The target is a GNAT family N-acetyltransferase from Streptomyces.

Target sequence: MRPLCTDAVRAEASALVEDRLGWLARRGLPAPARGDIPALFRDDEHESAGLFEDDILLGCLILNRQPNLAHWGTAGAGPSLFLDHVHTLPGRSDDIVRLITLWASDHAARLGLPHVRAEAPARHDLSVDPIARFLDRLKHMGWEIRGTGQCTNGERTARLELRAEHRHGLTHLIRCTIPLPPGTDRSAS

Starting binder: SEEEVMRIWETAKARVRRRERRDLAGNPAAQMKVIRALYAFGDWLFRRYGVLSPQQRIRRRYRQ

Computed backbone of the complex, before any changes:
Amino acid sequence: MRPLCTDAVRAEASALVEDRLGWLARRGLPAPARGDIPALFRDDEHESAGLFEDDILLGCLILNRQPNLAHWGTAGAGPSLFLDHVHTLPGRSDDIVRLITLWASDHAARLGLPHVRAEAPARHDLSVDPIARFLDRLKHMGWEIRGTGQCTNGERTARLELRAEHRHGLTHLIRCTIPLPPGTDRSAS
Amino acid sequence: SEEEVMRIWETAKARVRRRERRDLAGNPAAQMKVIRALYAFGDWLFRRYGVLSPQQRIRRRYRQ
């Protein structure tokens, strides 16, 4: 996992997001508004990160260490690391999500946060059932569904929670090169 | 055969990445399309021969 700290890698992440959103739209799957999300990865005002294999971007996301989860009610209480706008290369999504899950659990624990939280799109169309199957795979990775409801942009989501825990030896398998920008190293771990 | 499949994958990845960076520098959208096609080939290759992908091997080694 690497911070996306150059214009070149931010452009790569924006292109991955655009490609993934196009793929979802063609299949009629739940997706957020397209024009706003790629721009979030192009600017440097968000803590964005990417998973790489031999300098090839496989997945990207935005980290929020102080999320406002008031809309979750009591299920959103307590500190958490929020994973926002998680996008992965289409051919390997489950494998990449599993690695991001392991990393996020360990990273949150290093930050002193008890939970990792996220929101996944949810739909009522059970005849296609791709979302229910995806959520079931997330449960096998250790994610708990804490409920469903509207996110802050009004879209219906499943509310996901993962226990943060130190995963000894993980950095030998998923190298984490988070030197945060100068003056933030102690807060990162 | 497992080692042979991984060598095919690493060769394909290295070749595609070098050409893609040289010929498509400054064009992230075109780079993304080429990378997507490369990883679709990799997914087909690993499933066809029953070989774990590098990401699956990392997960297996850690969780066990």

All structures here are computed rather than measured, so every effect on binding is a prediction.

What does Y62S, in the binder's third helix, do to binding? Predicted affinity falls sharply. Y62 lies against the target's L102, R167, H168, L170 and L173, whereas the mutant has no reliable binding pose. Serine is probably too small to fill that space.

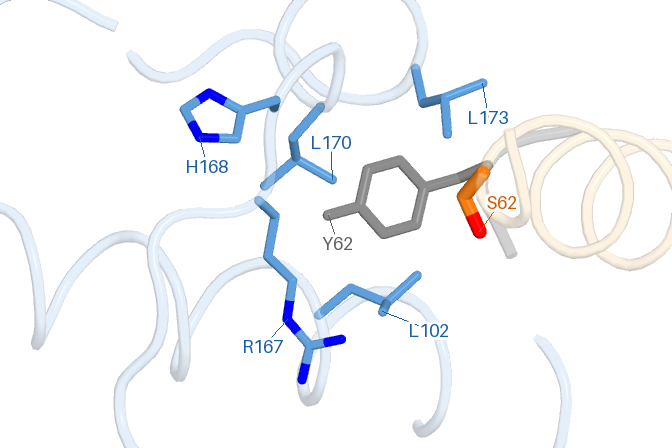
Y62S, with the old side chain in gray, the new one in orange, and target residues L102, R167, H168, L170 and L173 in blue. In every panel, a dashed line is a polar contact in that particular model; some don't hold up in repeat predictions, and the text doesn't count them.

How does M32R, in the second helix, compare with the start? It comes out far ahead in the prediction and becomes the running best. Arginine keeps methionine's contacts with the target's L16 and D19, adds A15, and hydrogen-bonds to the backbone of target L57. A long chain with a polar tip seems to suit this site, although binder I35 loses touch with target L89.

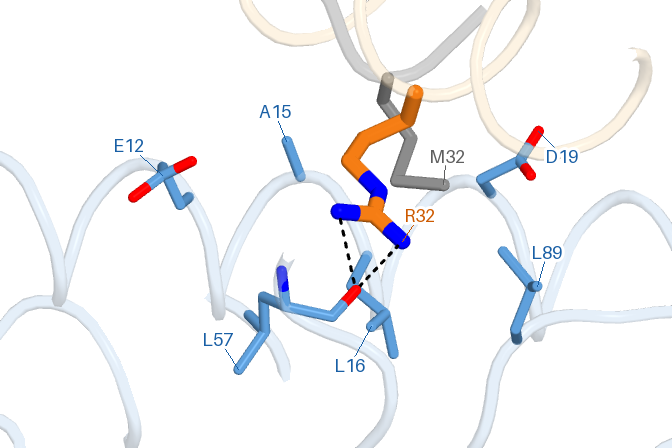
M32R beside target residues A15, L16, D19 and L57.

What if R36Q in the second helix joins Q56I, R59M and Y62F in the third? The set is predicted to diminish binding greatly. Q36 loses the salt bridge to target D19, though binder K33 forms one instead. I56 and M59 give up a hydrogen bond and a salt bridge to target D95. F62 keeps most of tyrosine's packing but loses its hydrogen bonds to the target backbone at H168, G169 and L170. Any of these losses could contribute.

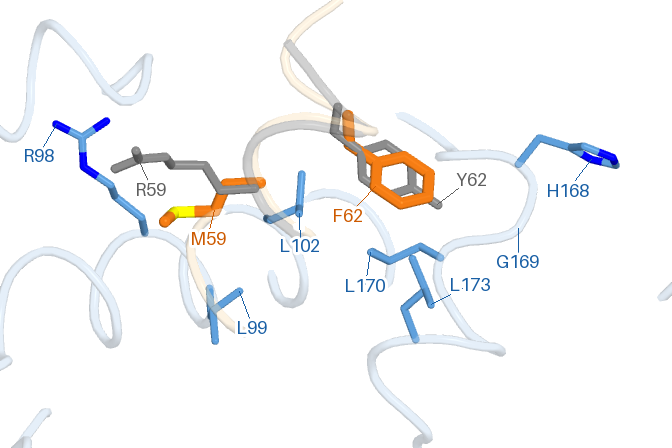
Y62F and R59M with target residues R98, L99, L102, H168, G169 and L170.

How do K33H, R36H, Y39D and Q55W fare together? This mutant lands far behind in the prediction and cannot be placed reliably on the target. In the running best, R36 pairs with target D19, while Y39 and Q55 both hydrogen-bond to target E53. Aspartate may repel E53 and tryptophan may crowd it, but their effects cannot be separated.

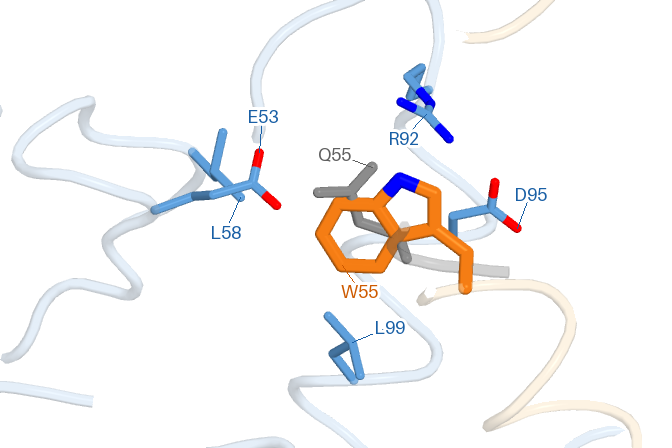
Q55W near target residues E53, L58, R92, D95 and L99.

Does I58L, which only moves a methyl branch in the third helix, matter? Yes, predicted affinity falls. Isoleucine touches the target's L99, L173 and I174, while leucine reaches only L173, and binder R59 loses its salt bridge to target D95. This hydrophobic patch appears sensitive to shape.

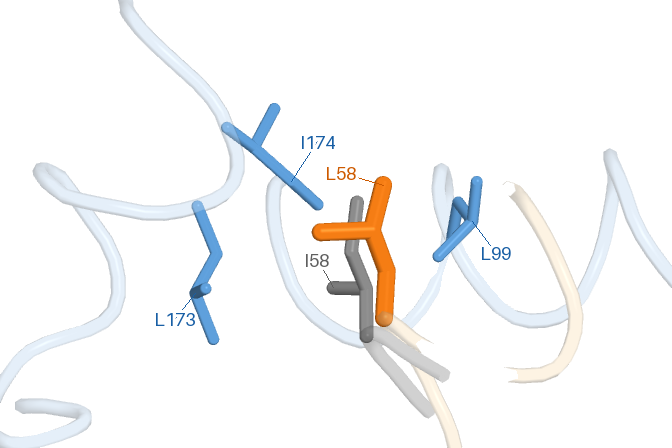
I58L beside target residues L99, L173 and I174.

And if I58L comes with M6F, D23Y and Q31K? The combination also comes out behind the running best in the prediction. Binder positions 6 and 23, in the first helix, make no lasting target contact before or after. K31 gains a salt bridge to target E12, as does binder D43 to target R92. However, the new leucine only grazes target L173, and Y62 loses its hydrogen bonds to target G169 and L170, which may outweigh those gains.

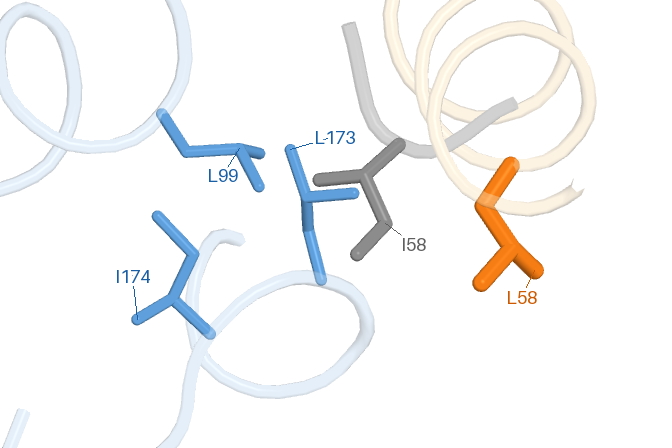
I58L in the combined mutant, with target residues L99, L173 and I174.

What follows from Q55L and R59I, a turn apart in the third helix? The pair is predicted to boost binding, and both enter the running best. L55 trades a hydrogen bond to target E53 for packing against E53 and target L58, while still touching L99. I59 gives up the salt bridge to target D95, but rests against D95, R98 and L99 and removes a positive charge from beside R98. Added packing and reduced repulsion are plausible reasons, though neither mutation is tested alone.

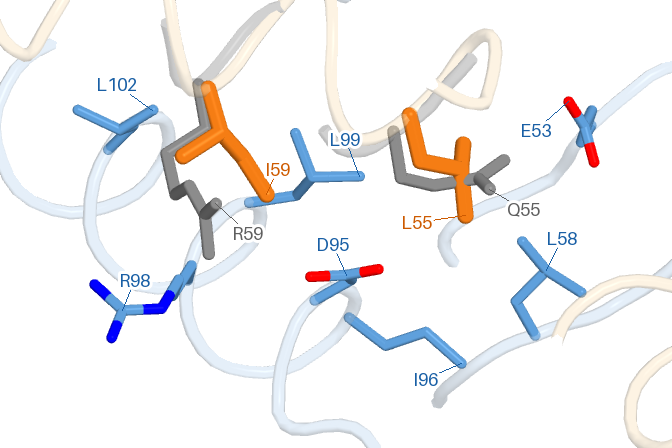
Q55L and R59I with target residues E53, L58, D95, R98 and L99.

Where do R17E, R36I, I58K and Y62Q leave the design? Predicted affinity drops steeply, and no dependable pose emerges. Binder R17 had lain against target D55 and I56, and R36 had paired with target D19. I58 and Y62 had covered the patch around target L173. Placing an acid near D55, removing a salt bridge and putting polar groups on that patch could each be costly.

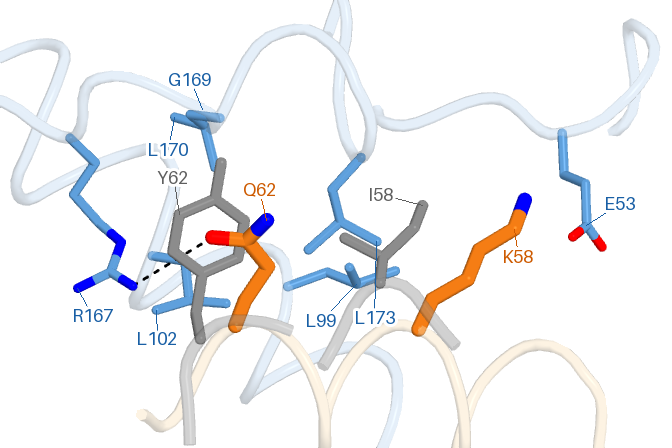
Y62Q and I58K with target residues L99, L102, R167, L170 and L173.

What about E20L, R60F and R63Y, together with the reversal L55Q? Predicted affinity rises, making this mutant the running best. Near the binder's end, Y63 replaces an arginine that sat close to the target's positive R98. It hydrogen-bonds to that residue's backbone and nestles against target R98, L102 and M141. E20L removes an acid near target E12, although neither L20 nor F60 makes steady contact. Q55 regains its hydrogen bond to target E53, and binder K13 its salt bridge there. Y63 is an appealing explanation, but the credit belongs to the set.

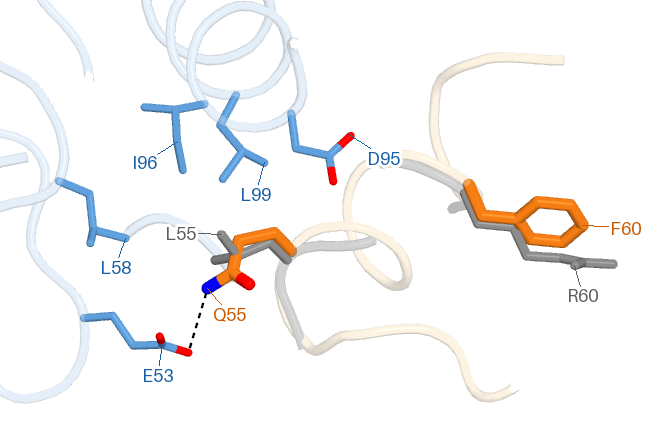
L55Q and R60F, shown with target residues E53, L58, D95 and L99.

How does Q55D alone affect binding? It is predicted to diminish binding severely, leaving the pose uncertain. Glutamine hydrogen-bonds to target E53 and touches target L99. Aspartate is shorter, lacks the amide donor and probably repels E53. Since an earlier running best carries leucine here, the charge is a likelier cause than the missing hydrogen bond alone.

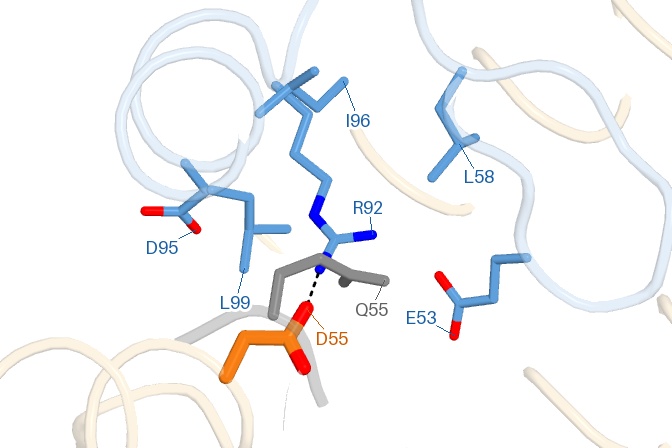
Q55D among target residues E53, L58, R92, D95 and L99.

What happens when the second helix takes R36H, L38F, Y39L and D43L? The prediction puts this mutant far behind. H36 still touches target P90 but loses the salt bridge to D19. L39 stays against target L58 and L89 but loses I56 and the hydrogen bond to E53. F38 now leans on target I56 and L43 brushes target S93, apparently too little to compensate.

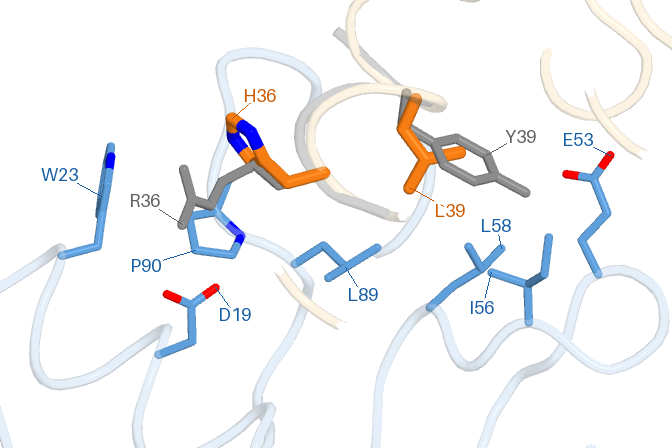
R36H and Y39L with target residues D19, E53, I56, L58, L89 and P90.

What is the effect of K13E, a charge reversal in the first helix? Predicted affinity falls a long way. Lysine forms salt bridges with the target's E53 and D54, while glutamate holds no lasting contact. Binder R17 takes over both partners but also comes near the positive target R92. These acids seem to favor a positive charge at binder position 13.

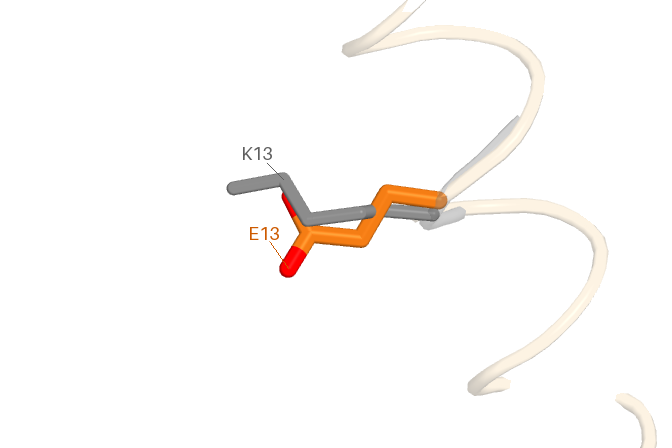
K13E, with the old binder laid onto the new pose and no target residue near enough to draw.

How does a mutant with K13N, R32Y, Y39W and I58M, spanning all three helices, compare? It comes out far behind in the prediction, without a trustworthy pose. The mutations remove the charge facing target E53 and D54, replace the hydrogen-bond donors to target L57 and E53, and reshape the side chain against target L99, L173 and I174. The contacts cannot show which matters most.

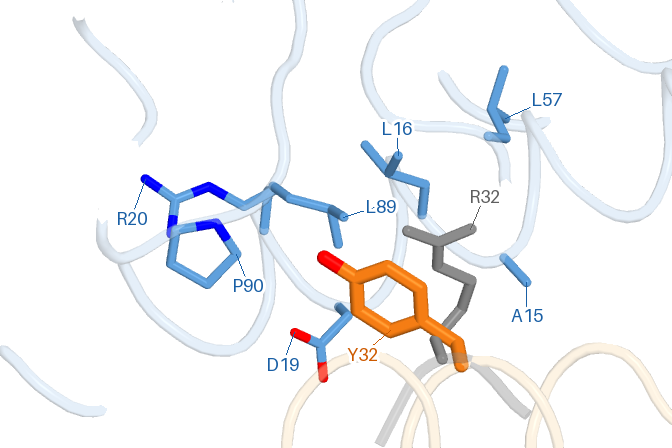
R32Y near target residues A15, L16, D19 and L57.

What do K13R, R36P, D43L and I59K do together? They are predicted to diminish binding heavily, and the binder's placement is unresolved. Proline removes the salt bridge to target D19 and may distort the second helix, while K59 returns a positive charge to the vicinity of target R98. R13 preserves its charge and D43 had no steady contact, so those mutations are less obvious suspects.

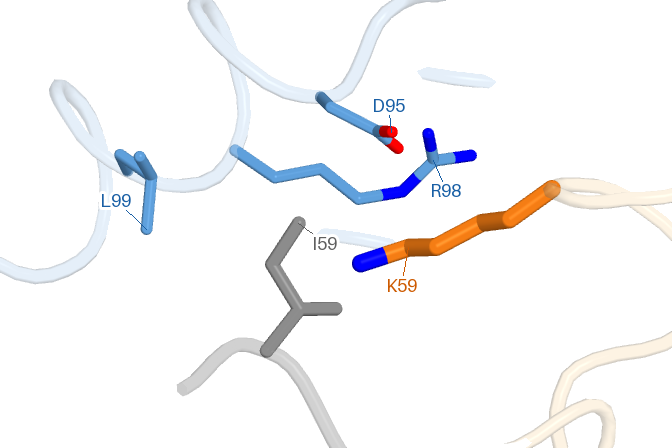
I59K, with the mutant laid onto the earlier design's pose, beside target residues D95, R98 and L99.

What results from pairing R32Q with I59R? Predicted affinity falls sharply. Q32 still contacts the target's A15, L16 and D19 but lacks the hydrogen bond to the L57 backbone. R59 recovers its salt bridge to target D95, yet leaves L99 and again sits near the like-charged R98. Both mutations alter positions changed in earlier improvements, and either could be responsible.

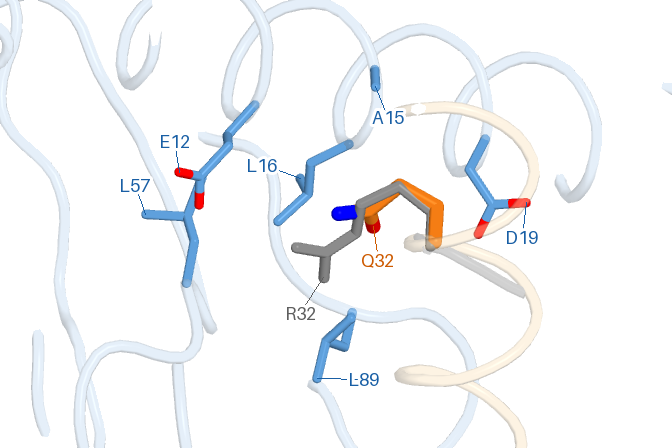
R32Q beside target residues A15, L16, D19 and L57.

The best design overall carries E20L, M32R, R59I, R60F and R63Y. It comes out far ahead of the start in the prediction, with a confidently modeled interface.

Its sequence: SEEEVMRIWETAKARVRRRLRRDLAGNPAAQRKVIRALYAFGDWLFRRYGVLSPQQRIIFRYYQ

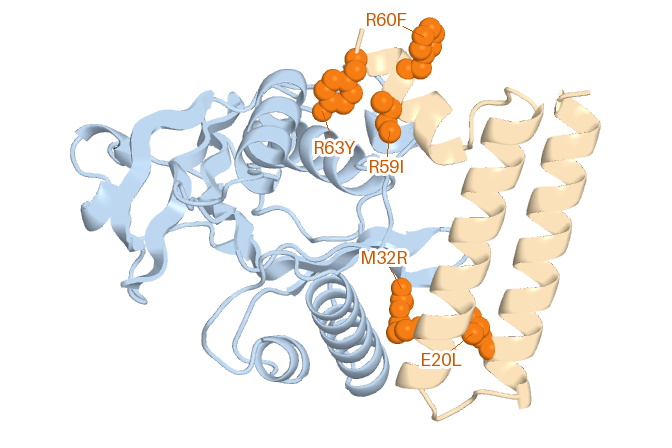
The whole complex, with the target in pale blue, the binder in pale orange and the side chains that differ from the start as orange spheres.

Against this target, the predictions favor positive binder side chains facing its acids: K13 at E53 and D54, R17 at D55, and R36 at D19. They favor arginine at binder position 32, where it can both pack and reach the backbone of target L57. Binder Y39 and Q55 supply neutral hydrogen-bond donors to target E53, though leucine is also tolerated at 55. Along the target surface formed by R98, L99, L102, M141 and L173, the preferred binder has isoleucines at 58 and 59 and tyrosines at 62 and 63, whose rings pack while the residues hydrogen-bond to the target backbone.

Single mutations give the firmest predicted warnings: avoid acids at binder positions 13 and 55, leucine at 58 and a small side chain at 62. Combined mutations suggest, less certainly, keeping R36 and Y39 and avoiding positive charge beside target R98.